Target, a DUF5666 domain-containing protein from Actinomadura: MKRKDGFHLATWQRGKITAVSATGVTVRSDDGVSWTWTSDGKTRVRKNGEKSSLKGLASGDQVLVAGERSGGTRTARLIRVPKHR

Starting antibody Fv, numbered sequentially along each chain: VH: QVQLVQSGGGVVQPRRSLRLSCAASGFTFSDYWMHWVRQAPGKGLEWVAVIDYDGSEKYYADSVKGRFTVSRDNSKNTLYLQMNSLRAEDTSVYYCARVLNDPNVPPVLSFALDTWGQGTLVTVSS VL: QPVLTQPPSASGSPGQRVTISCSGSSSNIGLFFVNWYQQLPGTAPKLLIYSNNNRASGVPDRFSGSKSGTSASLAISGLQSEDEAVYYCAATDLSSDISAVFGGGTKLTVL

Modelled complex:
């Protein structure tokens, strides 16, 4: 895959949160891959059907994270912990 | 044979309420996210609302937020749109539609509507 | 509510190729997926293309979609009289809460 400055690729990850920080989350998918996602002012967090924030997330939460990848940086635009599935 | 059959439209006065129904058949209703989309006479399509598999997540267009409520009853295979505080600008044909299940795309990120109801006209007129 | 920008009309003769453009933003087309719908007069919309370039079930391979940056294009080759319809692009939008947007529609006339 070809990468350039200012070139962004849509990406997502389903998995379990393994770490939460003030600036993002680390997610491990079932295939063992771990990615760290940076959060910013555009990041929308939803947990159990309600608006939330990074503070509302916990290790062990099953999650979908979707956003952009540019170079080695993944920036979350959506972090979603579904209520049931 | 996948089918969405709509009902509940009509002519109403401003500030009144209506409930639209969308009955599903030919597929497992509870496996699908559902949308409402509307179209004013002679105009383009406007997204209204989306609901997940069991109603735990619901999202609305700003133009209807606080006035419209999407819901579903999976035991009756039926999707609903409760429209309160109706305005003249809500006059439209309302469509229900089903999100295509694609294993490569989470449904919350997908606006791929592979099955549509026949549409129900709502006219808000004084 | 944000609107994706499409030309209001397009035309072509039978057998020709026509393209319909769709312009959005980094909060919709630039993030994820573009879908295309066909609406024949007096009918509900029909899904043509999903996830940028996948044809929906039953859609002929003369319909194709593409996406580049914040823009998308629907191409119709071998144009036929039954292709006369209004075409809409659509995308998930994250500029505020989770939402979705349509383009304004392109009325295609077959000459």
């Amino acid at each position: 895959m070809k990468r350039k400055d200012g070139f962004h690729l849509a990406t997502w990850q389903r998995g379990k949160i393994t770490a939460v920080s003030a600036t993002g989350v680390t997610v491990r998918s079932d295939d063992g891959v771990s990615w760290t996602w940076t959060s910013d002012g555009k990041t929308r967090v939803r947990k159990n059907g309600e608006k939330s924030s990074l503070k509302g997330l916990a290790s062990g939460d099953q999650v979908l994270v979707a956003g952009e990848r540019s170079g080695g940086t993944r920036t979350a635009r959506l972090i979603r912990v579904p209520k049931h599935r | 044979q996948v089918q969405l059959v709509q009902s509940g439209g009509g002519v109403v006065q401003p500030r009144r309420s209506l409930r639209l129904s969308c009955a599903a058949s030919g597929f497992t209703f509870s496996d699908y996210w559902m949308h409402w989309v509307r179209q004013a006479p002679g105009k383009g399509l406007e997204w209204v609302a989306v609901i997940d598999y069991d109603g735990s997540e619901k999202y609305y267009a700003d133009s209807v937020k606080g006035r419209f409520t999407v819901s579903r009853d999976n035991s009756k295979n039926t999707l609903y749109l409760q429209m309160n505080s109706l305005r003249a600008e809500d006059t439209s044909v309302y469509y229900c539609a089903r999100v295509l299940n694609d294993p490569n795309v989470p449904p919350v990120l997908s606006f791929a509507l592979d099955t549509w109801g026949q549409g129900t006209l709502v006219t808000v007129s004084s | 509510q944000p609107v994706l920008t499409q030309p209001p009309s397009a035309s072509g003769s039978p057998g020709q190729r026509v393209t319909i453009s769709c312009s959005g933003s980094s909060s919709n087309i630039g993030l994820f997926f573009v879908n295309w719908y066909q609406q024949l007069p007096g009918t509900a919309p029909k899904l043509l293309i999903y996830s940028n370039n996948n044809r929906a079930s039953g859609v002929p391979d003369r319909f194709s979609g593409s996406k580049s940056g914040t823009s998308a294009s629907l191409a119709i080759s071998g144009l036929q009289s039954e292709d006369e319809a209004v075409y809409y692009c659509a995308a998930t939008d994250l500029s505020s809460d989770i939402s979705a947007v349509f383009g304004g529609g392109t009325k295609l006339t077959v000459l």

All structures and binding outcomes described here were predicted by computation, not measured.

## Step 1: VH D52Y, VL S96Y

VH D52 in CDR-H2 had no steady target contact, while VL S96 in CDR-L3 hydrogen-bonded through its backbone to target R44. Computed binding went up, and the pair became the baseline. VH Y52 lay against target R80, plausibly because aromatic rings pair well with arginine, and VL Y96 kept the backbone bond. Neither edit could be credited alone.

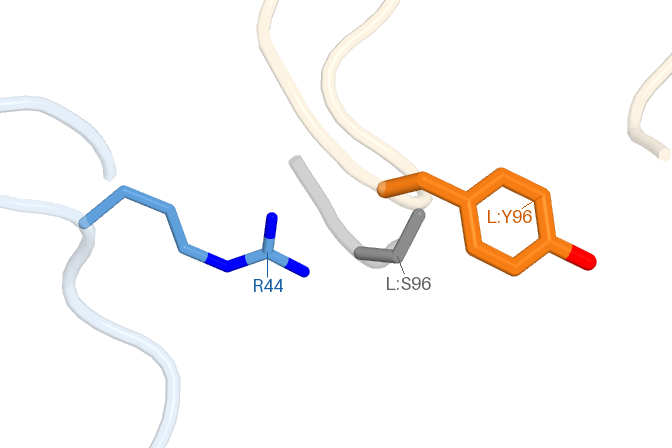
VL S96Y beside target R44, with the old side chain gray, the new one orange and target residues blue. The close-ups each come from a single predicted structure, whose polar contacts are dashed; some don't hold up in repeat predictions, and the text doesn't count them.

## Step 2: VH Y52D, VH P106D

VH Y52 rested on target R80, and VH P106 in CDR-H3 on target W12, R14 and L64. Predicted affinity held level, so the baseline stayed. VH D52 only grazed target H84, while VH D106 kept L64 and formed a salt bridge with R80, perhaps offsetting the lost packing.

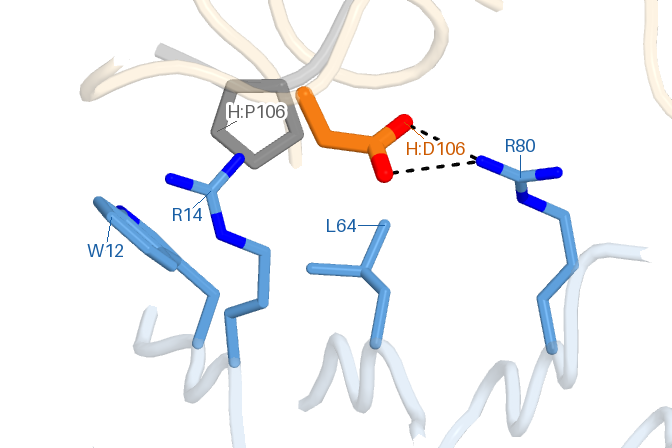
VH P106D with target W12, R14, L64 and R80.

## Step 3: VH W33Y, VL I98P

VH W33 in CDR-H1 leaned on target R80, and VL I98 on target L78. The calculation strongly disfavored the pair. VH Y33 hydrogen-bonded to R80 and VL P98 still met L78, but VL L94 and Y96 lost target R44. Proline may have distorted CDR-L3, or the smaller ring may have covered R80 less well.

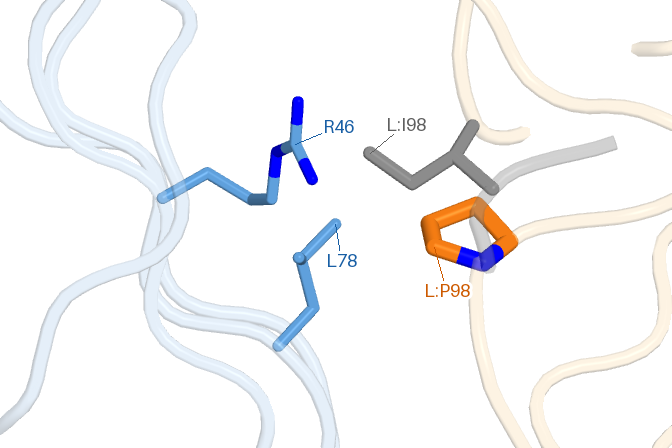
VL I98P with target R46 and L78.

## Step 4: VH Y52L, VL L31Y

VH Y52 contacted target R80, and VL L31 in CDR-L1 sat against target G67 and R77. The modelled interface deteriorated sharply. The antibody could not be placed reliably, leaving no contacts to explain the loss.

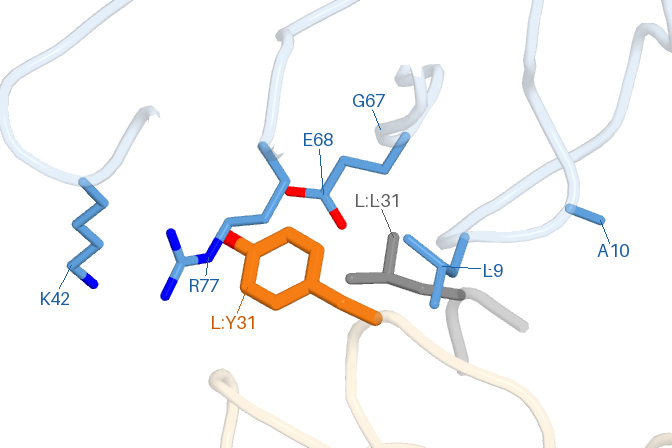
VL L31Y near target A10, G67, E68 and R77.

## Step 5: VH Y52W, VL L31I

These edits again replaced the residues touching target R80 (VH Y52) and target G67 and R77 (VL L31). They were expected to reduce affinity. VH W52 retained R80, but VL I31 kept only R77, VL S27 lost its hydrogen bond to R77, and VL L94 left target R44. Isoleucine's branching near the backbone may have fitted less well.

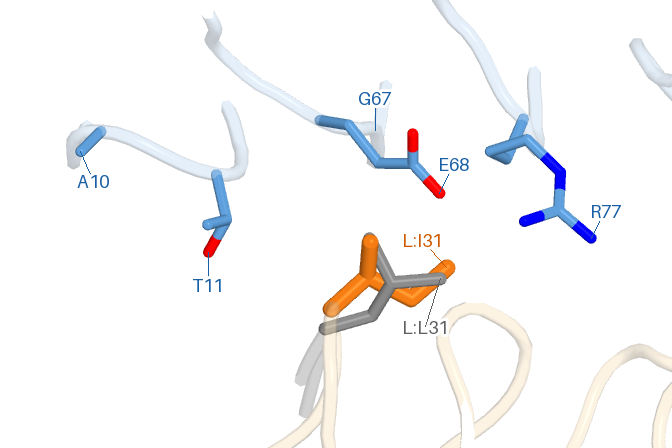
VL L31I near target G67, E68 and R77.

## Step 6: VH Y52H, VL S26F

VH Y52 lay on target R80, whereas VL S26 only brushed target E68 and R77. Computed binding fell steeply. VL F26 reached E68, but VH H52 scarcely met R80 and the bond from VL S27 to R77 disappeared. The new contact apparently could not repay those losses.

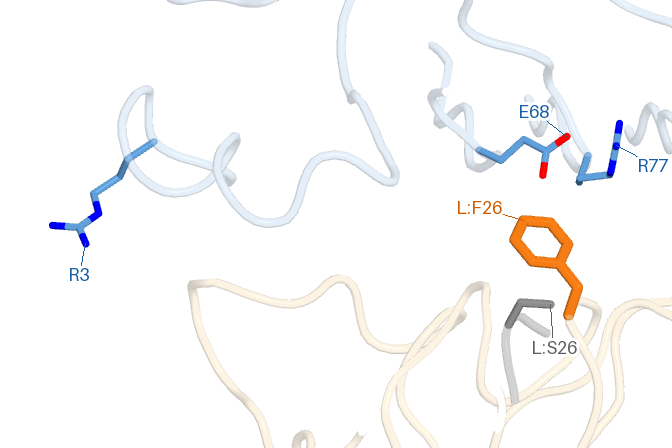
VL S26F with target R3, E68 and R77.

## Step 7: VH W33Y, VH Y52D

Both original rings rested against target R80. Replacing them was disfavored by the calculation. VH Y33 hydrogen-bonded to R80, VH D52 hardly reached it, and VH L109 shifted from target W12 to A66. Both designs carrying VH W33Y had lost ground, suggesting that a hydrogen bond was a poor substitute for tryptophan's broad face.

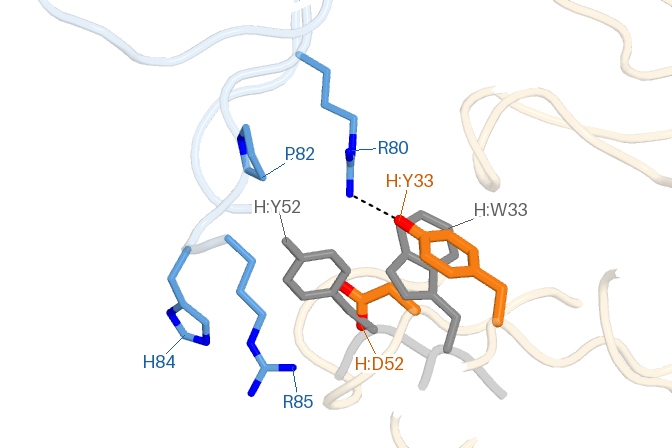
VH W33Y and Y52D with target R80, P82, H84 and R85.

## Step 8: VH S30A, VH P106D

VH S30 had no lasting contact, and VH P106 touched target W12, R14 and L64. The modelled interface neither improved nor deteriorated, and the baseline stood. VH A30 remained unengaged, while VH D106 again traded W12 and R14 for a salt bridge to target R80, apparently an even exchange.

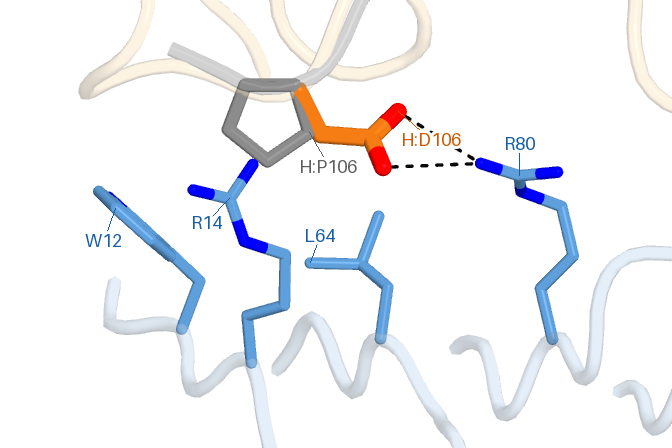
VH P106D among target W12, R14, L64 and R80.

## Step 9: VH Y52L, VH Y53I

VH Y52 met target R80, and VH Y53 lightly touched target R85. Computed binding was essentially unchanged, and neither edit was kept. VH L52 only skimmed R80, and VH I53 made no steady contact. Both rings therefore seemed dispensable, which pointed to VL L31Y as the likelier problem in step 4.

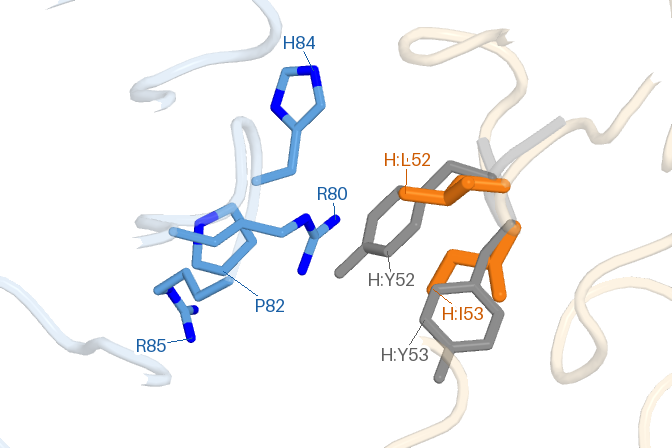
VH Y52L and Y53I with target R80, P82, H84 and R85.

## Step 10: VH L109V, VL L31Q

VH L109 nestled against target W12 and L64, and VL L31 against target G67 and R77. The pair was expected to reduce affinity greatly. No dependable binding arrangement emerged. Shortening one leucine and making the other polar may have weakened nonpolar packing, though no contacts confirmed this.

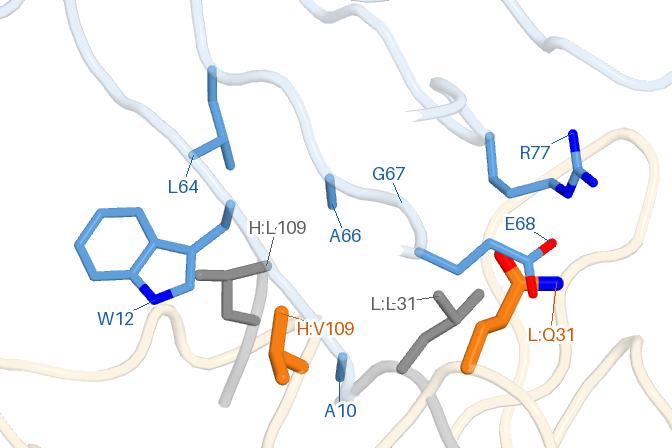
VL L31Q and VH L109V with target W12, L64, G67 and R77.

## Step 11: VH S56E, VL L31Y

VH S56 in CDR-H2 touched target K83, while VL L31 adjoined target G67 and R77. The calculation disfavored these edits heavily. As in step 4, the antibody's placement was uncertain. The shared edit, VL L31Y, suggested that tyrosine fitted poorly there, leaving the effect of VH S56E unresolved.

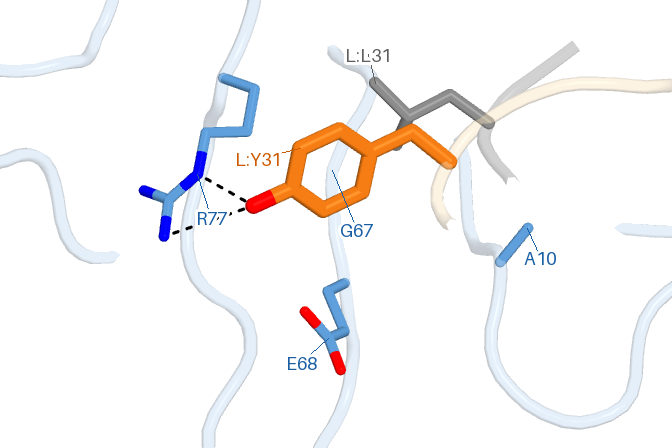
VL L31Y with target A10, G67, E68 and R77.

## Step 12: VH Y52W, VL S26D

VH Y52 bordered target R80, and VL S26 made glancing contact with target E68 and R77. Computed binding went down markedly. VH W52 still met R80, and VL D26 made a backbone hydrogen bond to R77. These contacts did not explain the drop.

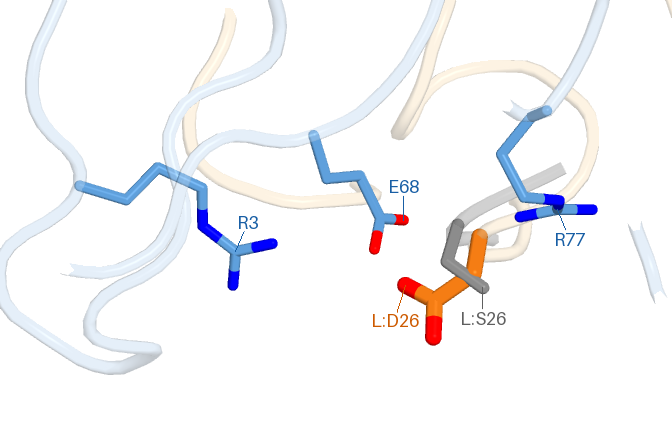
VL S26D near target R3, E68 and R77.

## Step 13: VH Y52W, VL L94F

VH Y52 contacted target R80, while VL L94 in CDR-L3 lay among target R44, R77 and L78. The modelled interface deteriorated severely, and no trustworthy arrangement was found. Phenylalanine may have crowded that site, but VH Y52W had accompanied a loss each time it appeared and could also have contributed.

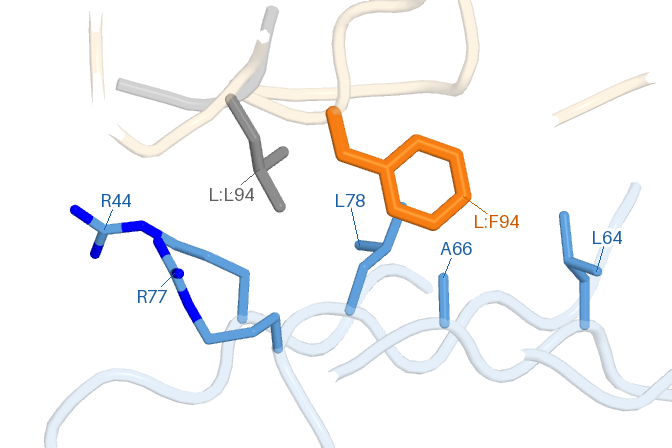
VL L94F with target R44, L64, A66, R77 and L78.

## Step 14: VL T92I, VL Y96S

VL T92 made no steady target contact, and VL Y96 bonded to target R44 through its backbone. The edits were expected to reduce affinity. VL S96 kept that bond and VL I92 stayed off the target, but the antibody shifted and VL L94 lost R44. An indirect change in CDR-L3 shape was a possible cause.

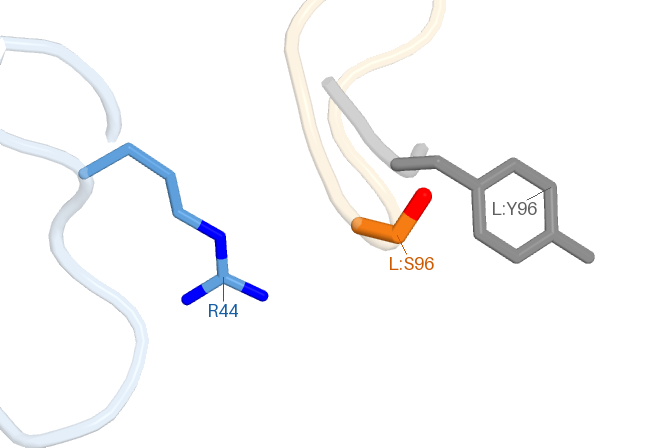
VL Y96S beside target R44.

## Step 15: VH S56D, VH V108L

VH S56 rested against target K83, and VH V108 in CDR-H3 only just reached target L64 and L78. The pair was expected to enhance affinity and became the baseline. VH D56 kept K83 and added a hydrogen bond to target H84, while VH L108 settled against both leucines. VH E57 also bonded to the backbone of target G49. An acid beside basic residues and a longer nonpolar side chain could each have helped.

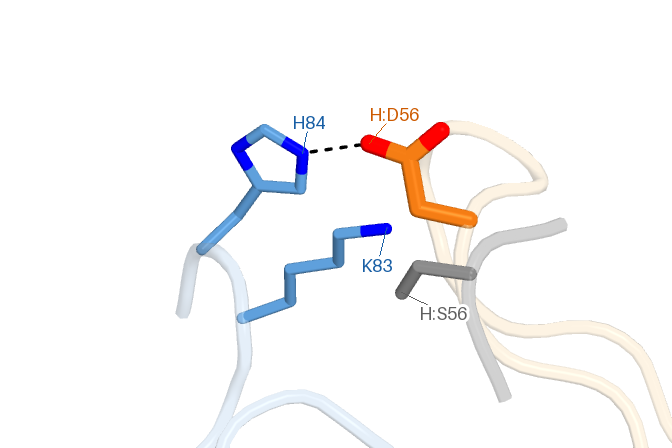
VH S56D with target K83 and H84.

## Step 16: VL Y96S, VL A100L

VL Y96 made its backbone bond to target R44, and VL A100 had no steady contact. The modelled interface improved, and both edits were carried forward. VL S96 preserved the bond, and VL L100 stayed off the target. Elsewhere, VH Y52 gained target P82, VH L108 moved from target L64 to R80, and VH E57 lost its bond to target G49. Since VL Y96S had accompanied a loss in step 14, VL L100 may have helped indirectly by supporting the loops, though it was never tested alone.

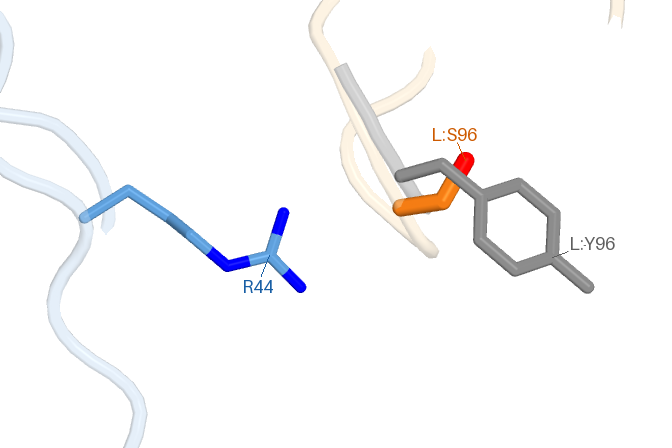
VL Y96S next to target R44.

## Step 17: VH Y53H, VL S95W

VH Y53 lay against target R85, and VL S95 made a backbone hydrogen bond to target R44. The calculation showed no clear preference, so the baseline remained. VH H53 lost R85, while VL W95 kept the bond, probably because it did not depend on the side chain.

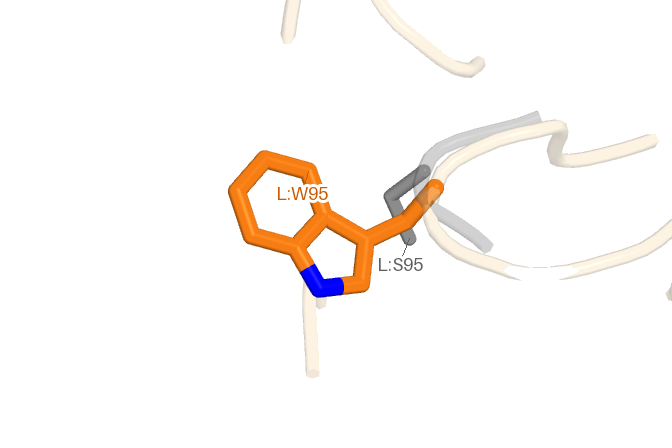
VL S95W, with no target residue close enough to be shown.

## What the predictions favored

The best design came from step 16 and carried VH D52Y, S56D and V108L with VL A100L. It had a confidently modelled interface and was expected to bind far better than the start.

Final sequence: VH: QVQLVQSGGGVVQPRRSLRLSCAASGFTFSDYWMHWVRQAPGKGLEWVAVIYYDGDEKYYADSVKGRFTVSRDNSKNTLYLQMNSLRAEDTSVYYCARVLNDPNVPPLLSFALDTWGQGTLVTVSS VL: QPVLTQPPSASGSPGQRVTISCSGSSSNIGLFFVNWYQQLPGTAPKLLIYSNNNRASGVPDRFSGSKSGTSASLAISGLQSEDEAVYYCAATDLSSDISLVFGGGTKLTVL

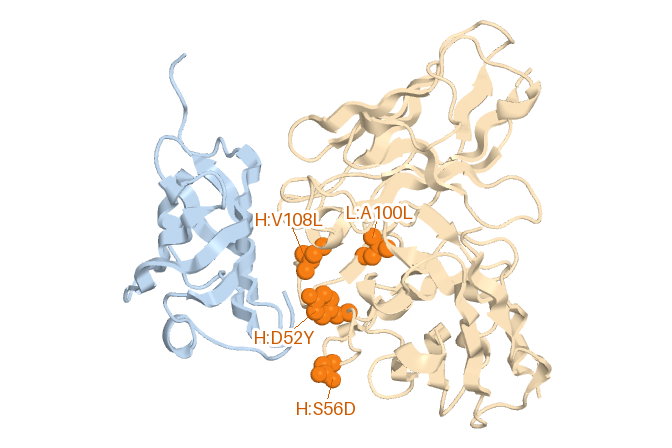
The final complex, with the target pale blue, the binder pale orange and side chains differing from the start as orange spheres.

The predictions favored meeting this target's basic residues with acids: VH D31 at target R85, VH D56 at K83, VH E57 at R80 and VL D97 at R46. They also favored tryptophan at VH 33 against R80. Tyrosine at VH 52, finally touching target P82 and H84, was useful to retain but appeared replaceable.

Target W12, L64 and L78 were best served by aliphatic side chains, namely VH P106 and L109 and VL L94 and I98, with VH L108 alongside at R80. Around target R77, the favored arrangement kept VL L31 and the hydrogen bond from VL S27. Target R44 was held by the backbone of VL 94 to 96, which accepted both small and aromatic side chains at 95 and 96.

Every design replacing VL S26 or L31 was disfavored, as were those carrying VH W33Y, Y52W, Y52H or L109V, or VL T92I, L94F or I98P. Because edits always came in pairs, these were changes to avoid provisionally, with the most repeated evidence against replacing VL L31.